Minibinder design against the DUF2591 domain-containing protein of Atlantibacter hermannii

Target sequence: MKVKTSELSGVQLDYAVAWSVDWGQPVLHITSGGSFVELMGVVFSPTSNWSQCGPMIAEFGVWLSDDEGAFTASCKPHFDRAIYDAETPQIAICRAVVAAKLGDEVDIPDELMEVNHASS

Starting binder sequence: MLNREDLEVLFLTDEQWEQMDNVSSEELSEFLKFQARIRKENPDPDEAFIEVMKRLKELLEEKLKNQ

Predicted structure:
Amino acid sequence: MKVKTSELSGVQLDYAVAWSVDWGQPVLHITSGGSFVELMGVVFSPTSNWSQCGPMIAEFGVWLSDDEGAFTASCKPHFDRAIYDAETPQIAICRAVVAAKLGDEVDIPDELMEVNHASS
Amino acid sequence: MLNREDLEVLFLTDEQWEQMDNVSSEELSEFLKFQARIRKENPDPDEAFIEVMKRLKELLEEKLKNQ
């Protein structure tokens, strides 16, 4: 299902980032305890983990800014695709990288639509 | 040109990045204002980026010293 990159959050955004960074083959896990993304043998949650999204700043040339607690980010070479109004800097960074690599809309597995469906 | 110090700021450690959780909203805002000033003052985006990352590394190392 197509989802706007600017509306991605949680595990949907983690999954989209995993396909954007080209660090390996992402694996999606659907469990009774919740869904998560595996990349390079570890749980991959850059939307909430600075040690995972921080290196993306240098790798993809991310510029971050804030405006009264809303975060904006853009990513080389598509600085014209800035992501506005993210709740956290990690989300802004992640959405900016996804927008630069995959575009303004991404395909999200239907299994993940149930996780974020009510929040969209 | 990239020297050893410049390369080190491009590859911060997991422990250093984890200290971002200890950066307050005010500290982050001050850092982002610094970033904006450096981008305006330095027309070379690669040099500006390295300068900004050096300042970030200093902030995170200060957090490590304080726990």
């Amino acid at each position: 299902m197509k989802v706007k990159t600017s509306e991605l959050s949680g595990v949907q955004l983690d999954y989209a980032v995993a396909w954007s960074v080209d660090w390996g083959q992402p694996v999606l896990h659907i469990t009774s305890g919740g869904s998560f993304v595996e990349l390079m043998g570890v749980v991959f949650s850059p939307t909430s983990n600075w040690s995972q999204c921080g290196p993306m700043i240098a790798e993809f040339g991310v510029w971050l800014s804030d405006d009264e607690g809303a975060f904006t980010a853009s990513c080389k070479p598509h600085f014209d695709r800035a992501i506005y109004d993210a709740e956290t800097p990690q989300i802004a960074i992640c959405r900016a990288v996804v927008a630069a690599k995959l575009g303004d809309e991404v395909d999200i597995p239907d299994e993940l639509m149930e996780v974020n469906h009510a929040s969209s | 040109m990239l020297n050893r110090e410049d390369l080190e700021v491009l590859f911060l450690t997991d422990e250093q990045w984890e200290q971002m959780d200890n950066v307050s909203s005010e500290e982050l805002s001050e850092f982002l204002k610094f970033q904006a000033r450096i981008r305006k003052e330095n027309p070379d985006p690669d040099e500006a980026f390295i300068e900004v990352m050096k300042r970030l590394k200093e902030l995170l190392e200060e957090k490590l010293k304080n726990q």

All structures here are computer models, and the effects on binding are predicted from them rather than measured.

1. The binder replacement W17->Q, in helix 2, ranks far lower than the starting design. The tryptophan lies against a helical patch of the target made of W50, S51, G54, P55 and I57, whereas the glutamine mutant cannot be placed reliably on the target. A flexible amide is probably a poor substitute for a broad aromatic ring on this largely nonpolar surface. The starting design remains the parent sequence.

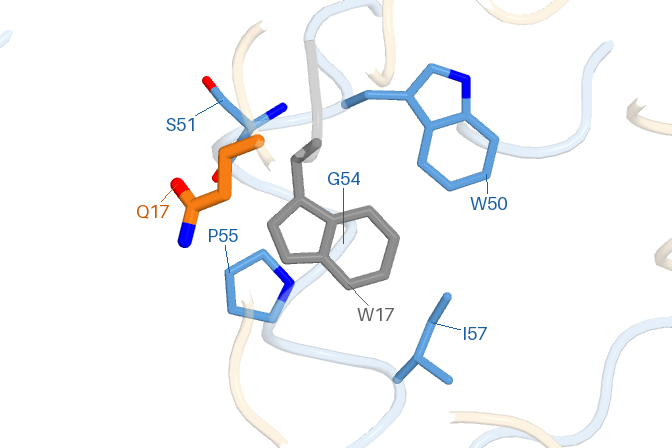
Binder W17->Q, with the old side chain in gray, the new one in orange, and target W50, S51, G54, P55 and I57 in blue. In every panel, a dashed line is a polar contact in that particular model; the text counts only contacts that most of the models share.

2. With L28->D in binder helix 3, the mutant is predicted to bind much worse. L28 rests against F71 on a target strand, and with aspartate no dependable binding arrangement emerges. The likely cost is the exchange of a hydrophobic contact for a charge that prefers water to an aromatic neighbour. The parent sequence keeps L28.

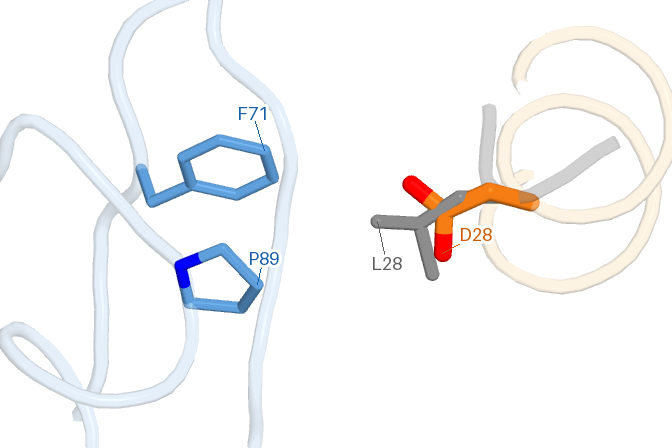
Binder L28->D, shown with target F71 and P89.

3. D14->A, in binder helix 2, makes the modelled interaction stronger. The aspartate sits against target S51, which the alanine only grazes, and L10 in binder helix 1 gains a contact with target A58. Alanine suits a helix and removes a charge from the interface, which may let the neighbouring surfaces settle together. This mutant becomes the parent sequence.

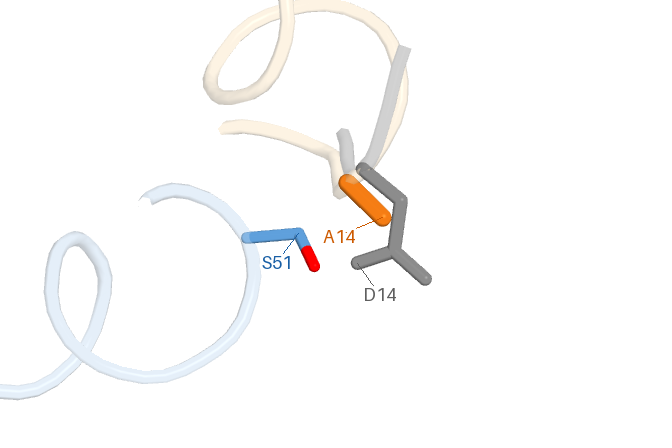
Binder D14->A beside target S51.

4. The replacement E18->Q, also in binder helix 2, leaves the ranking about where it was. Glutamate and glutamine both make only marginal contact with target S51, while binder F49 picks up target G61. The negative charge seems dispensable when a polar side chain of similar size takes its place. The replacement is not carried forward.

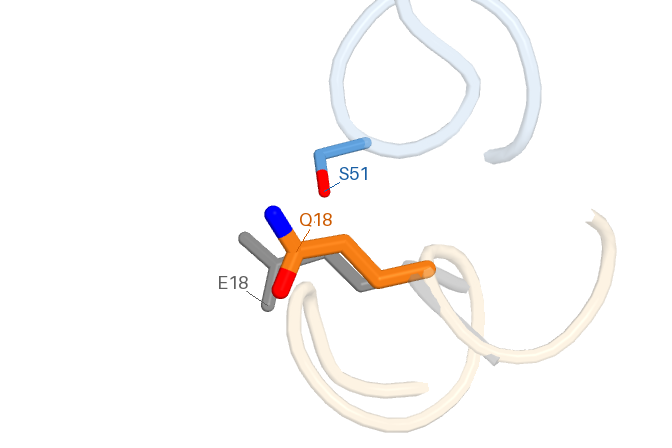
Binder E18->Q, shown with target S51.

5. At the same binder position, E18->P ranks far lower than the parent sequence. Proline brushes target S51 much as glutamate does, but binder L10 loses target A58 and binder W17 loses target W50, although binder F49 gains target G61. Proline lacks the backbone NH that a helix uses for hydrogen bonding, so it may distort the turn that positions W17. E18 stays.

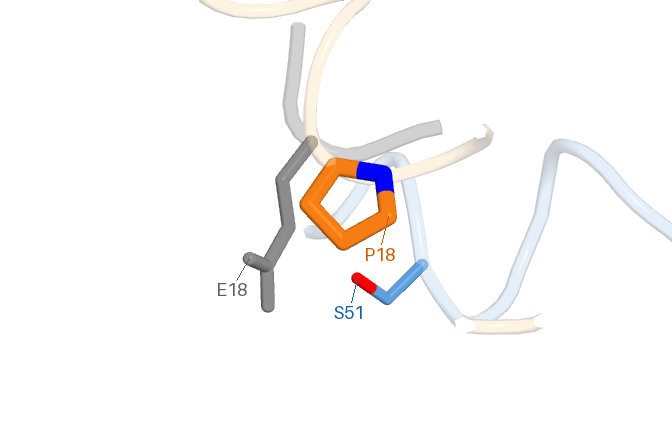
Binder E18->P next to target S51.

6. The modelled interaction gets much weaker with the binder replacement E18->L. The glutamate has only a glancing contact with target S51, yet the leucine mutant has no reliable placement at all. So small a contact does not explain the result. Taken with the glutamine and proline mutants, it suggests that this position favors a side chain that is both polar and compatible with a helix. The parent sequence is unchanged.

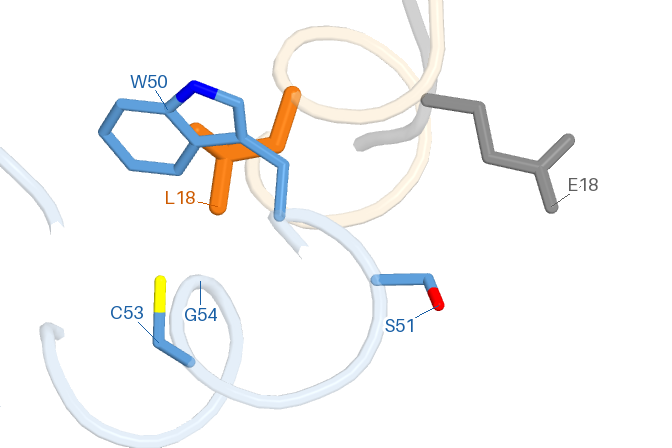
Binder E18->L laid onto the pose of the parent sequence, with target W50, S51, C53 and G54.

7. M53->R, in binder helix 4, is predicted to bind worse. Methionine lightly meets target I57, and arginine reaches target G54, I57 and A58 without settling against any of them. Binder L10 also loses target A58, and binder F49 loses target W63. A long, charged side chain probably fits poorly beside this nonpolar patch and disturbs the surrounding packing. M53 is retained.

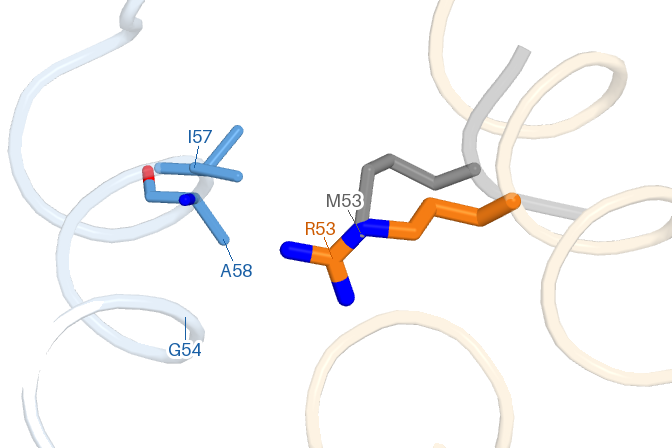
Binder M53->R with target G54, I57 and A58.

8. The mutant carrying R39->N in binder helix 3 ranks far lower. Both side chains contact W63 on a target strand. Elsewhere, binder W17 loses target W50, while binder E18 and F49 gain target S51 and G61, respectively. Arginine can lay its long chain and positive charge over an aromatic ring, and the short, neutral asparagine may make a poorer version of that contact. The parent sequence keeps R39.

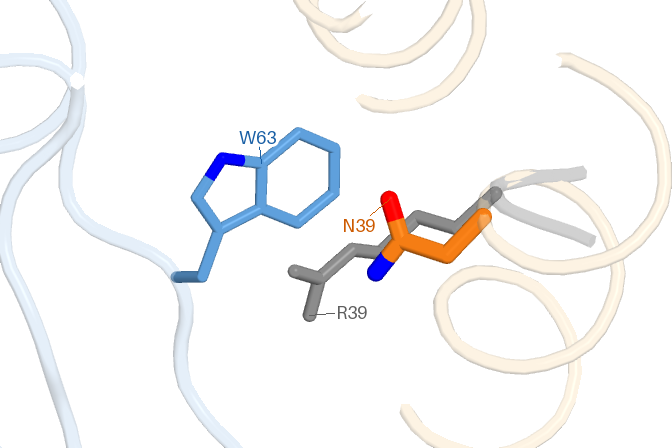
Binder R39->N beside target W63.

9. W17->A in the binder weakens the modelled interaction. Alanine still meets target G54 and P55, but lacks the tryptophan's contacts with target W50 and I57. Binder L10 loses target A58, while binder A48, F49 and M53 gain target W63, G61 and I57, respectively. A small nonpolar residue appears to let the binder stay seated, with helix 4 perhaps making up part of the loss. W17 stays in place.

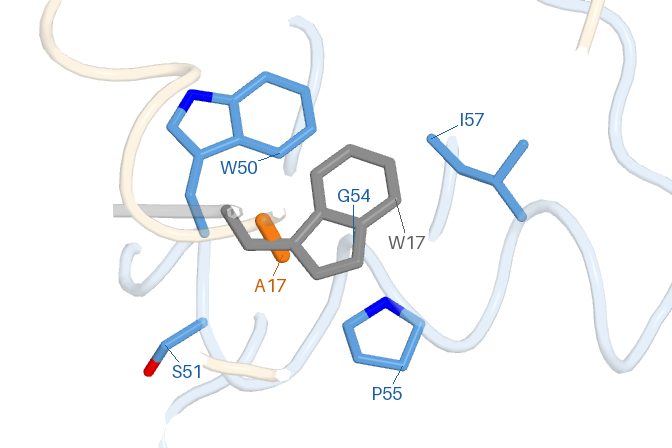
Binder W17->A with target W50, S51, G54, P55 and I57.

10. With M20->W in binder helix 2, predicted binding is much worse. Methionine lies against target W50, and tryptophan contacts both W50 and I57 of the target. Binder W17 loses those same partners and meets target A58, which binder L10 gives up. Binder A48 and F49 gain target W63 and G61, respectively. The new ring seems to compete with W17 for the same surface, and the replacement is dropped.

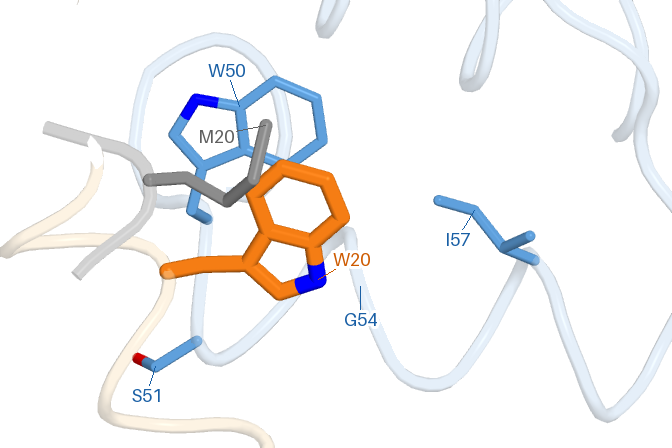
Binder M20->W with target W50, S51, G54 and I57.

11. The binder mutant W17->E ranks far below the parent sequence. Where tryptophan covers target W50, G54, P55 and I57, glutamate yields no trustworthy model of the complex. Burying a carboxylate on this patch would probably be costly. Glutamine and glutamate both cause larger setbacks than alanine, which suggests that polarity here adds a penalty beyond the loss of the ring. The tryptophan is kept.

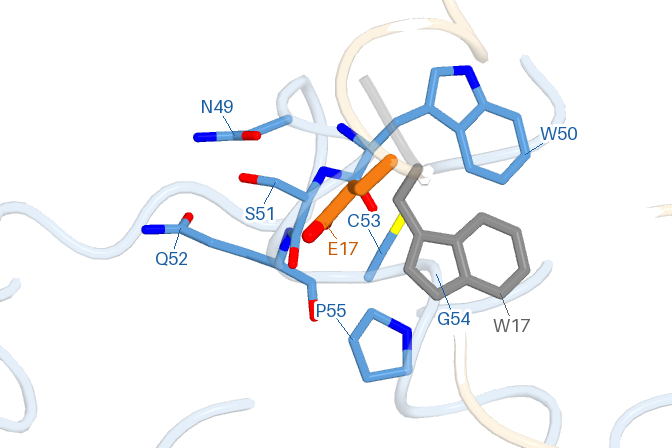
Binder W17->E overlaid on the pose of the parent sequence, with target residues N49 through P55.

12. A48->W, in binder helix 4, makes the modelled interaction much weaker. Alanine only skims target W63, whereas tryptophan presses against it. However, the binder shifts on the target, and its F49 and L10 lose target W63 and A58, respectively. There is apparently too little room for a large ring here without displacing other contacts. The parent sequence retains A48.

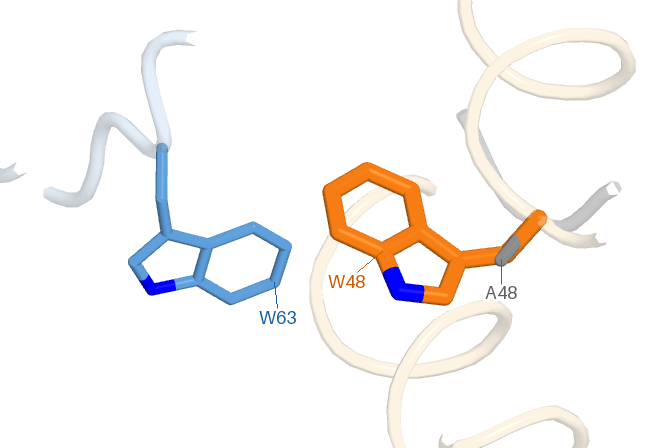
Binder A48->W next to target W63.

13. Predicted binding is essentially unchanged by D46->E in binder helix 4. Aspartate makes a faint contact with K76 in a target loop, and glutamate has no consistent partner on the target. Either acid could in principle pair with lysine, but such a pairing seems to contribute little here. The replacement is not adopted.

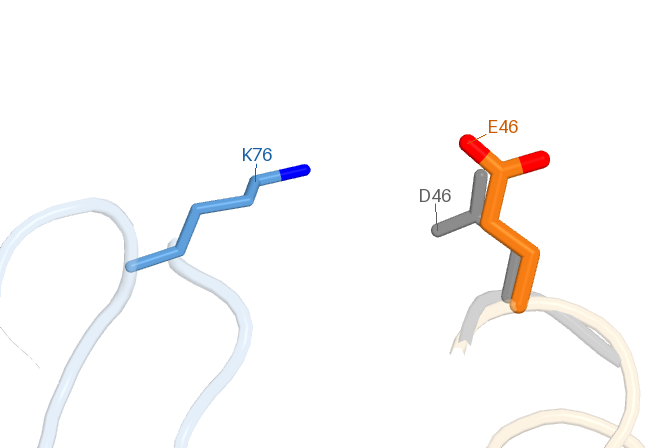
Binder D46->E, shown with target K76.

14. L32->N, in binder helix 3, is predicted to bind far worse. Leucine lies along the target strand at L64, S65 and D66, while the position of the asparagine mutant on the target is uncertain. The two side chains are similar in size, so the result points to a need for nonpolar character: a buried amide gives up water and needs hydrogen-bond partners in return. L32 is kept.

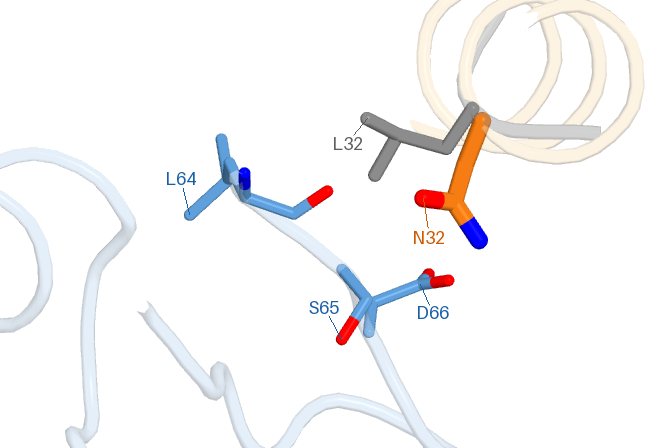
Binder L32->N laid onto the pose of the parent sequence, with target L64, S65 and D66.

15. The mutant with Q35->S in binder helix 3 ranks higher. Glutamine rests on target W63 and forms a hydrogen bond to the backbone of target L64, whereas serine only brushes these residues. Meanwhile, binder L32 gains target F71, binder A48 gains target W63, and binder F49 gains target G61. The shorter side chain may let helices 3 and 4 sit closer to the target, with the added packing outweighing the lost hydrogen bond. S35 joins A14 in the parent sequence.

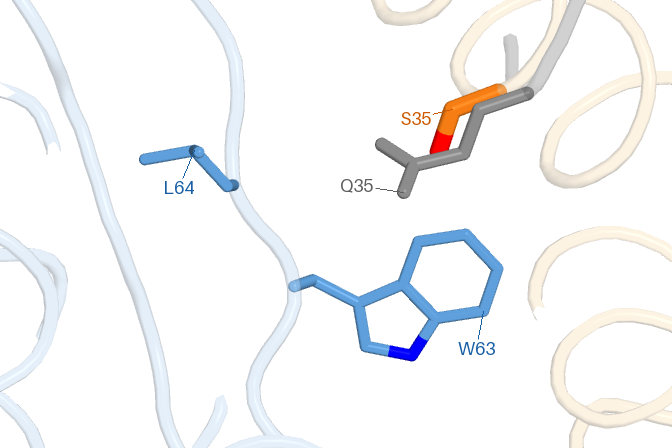
Binder Q35->S with target W63 and L64.

16. On this parent sequence, the binder replacement E18->L again makes the modelled interaction much weaker. Glutamate still just grazes target S51, and the leucine mutant again lacks a well-defined place on the target. The contacts offer no clear cause, but the apparent preference for a polar residue holds with either glutamine or serine at binder position 35. E18 remains.

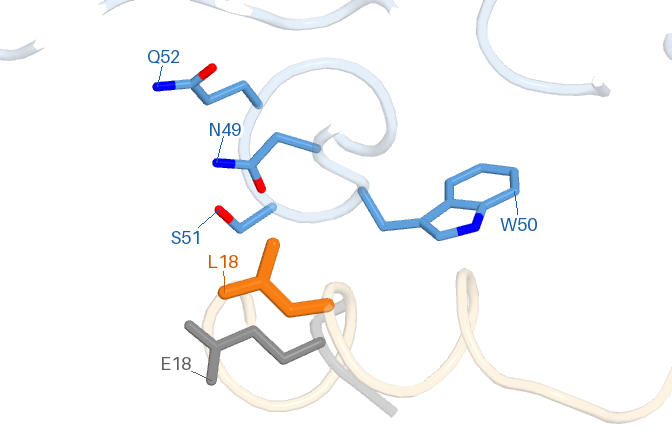
Binder E18->L overlaid on the pose of the parent sequence, with target N49, W50, S51 and Q52.

17. E18->Q, now in the binder carrying S35, ranks about level with the parent sequence. This time the glutamine forms a hydrogen bond to target S51, in place of the glutamate's slight contact. Such a bond may simply replace one with water, which would leave little net benefit. The parent sequence stays as it is.

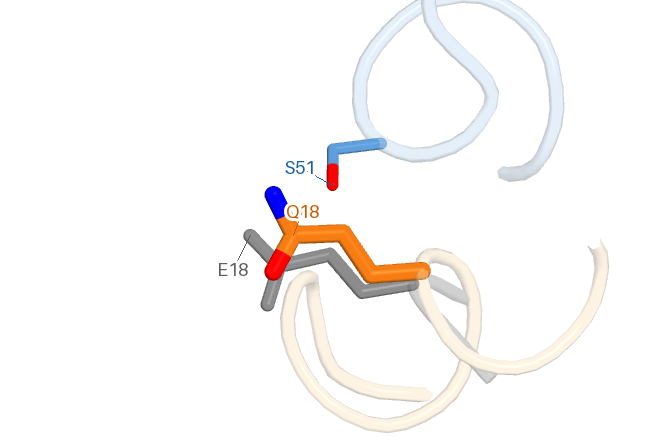
Binder E18->Q beside target S51.

18. When M20->W is made in the binder carrying S35, it is again predicted to bind far worse. Tryptophan keeps the methionine's contact with target W50 and adds target I57, and binder E18 and M53 gain target S51 and A58, respectively. Binder W17, however, loses target W50. That loss appears in both M20->W mutants, supporting the inference that a second large ring crowds W17. The methionine is retained.

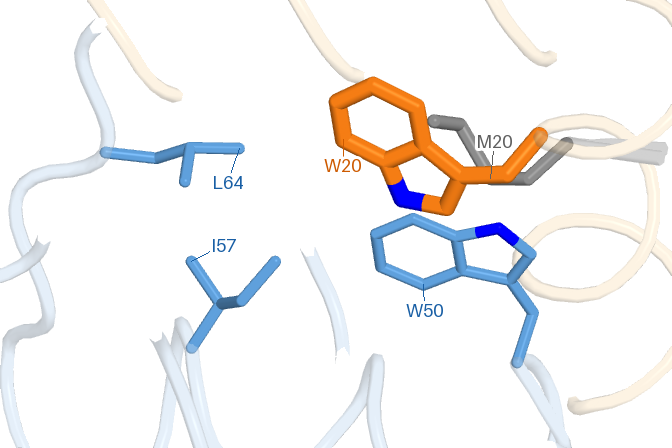
Binder M20->W with target W50, I57 and L64.

The best design overall carries D14->A and Q35->S. It ranks far higher than the starting design, and its interface is predicted with confidence.

Final binder sequence: MLNREDLEVLFLTAEQWEQMDNVSSEELSEFLKFSARIRKENPDPDEAFIEVMKRLKELLEEKLKNQ

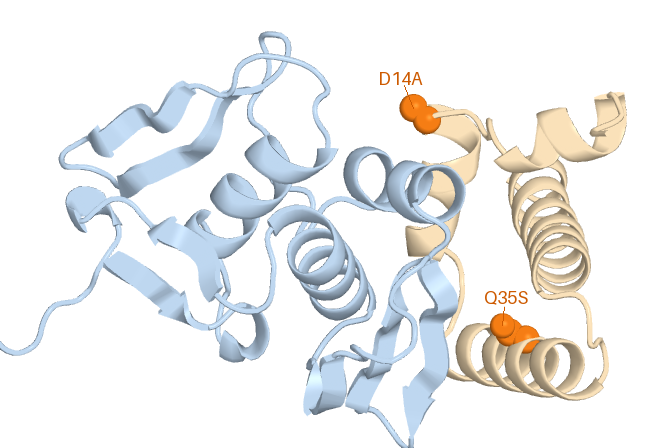
The whole final complex, with the target in pale blue, the binder in pale orange, and the side chains that differ from the start as orange spheres.

The predictions favor a binder that covers two largely nonpolar areas of this target. On the target's helical patch, binder position 17 calls for a broad aromatic side chain, with tryptophan spanning target W50, G54, P55 and I57. Beside it, the flexible binder M20 suits target W50 better than a second tryptophan does. Binder L10 and M53 add nonpolar contacts with target A58 and I57, respectively.

On the target's strands, the models favor hydrophobic residues at binder positions 28 and 32, where both leucines meet target F71 and L32 also follows target L64 through D66. Target W63 is surrounded by binder R39, A48, F49 and V52, with arginine preferred to asparagine at 39 and alanine to tryptophan at 48. Binder F49 links the two areas by also meeting target I57, A58 and G61. The roles of binder L10, F49 and V52 rest on contacts alone, since no mutant replaces them.

Small side chains are favored at binder positions 14 and 35, even at the cost of a hydrogen bond, and glutamate or glutamine serves at 18. The predictions argue against polar or charged replacements at binder positions 17, 28, 32 and 53, proline or leucine at 18, and bulky rings at 20 or 48, which add contacts of their own while costing W17 or F49 some of theirs.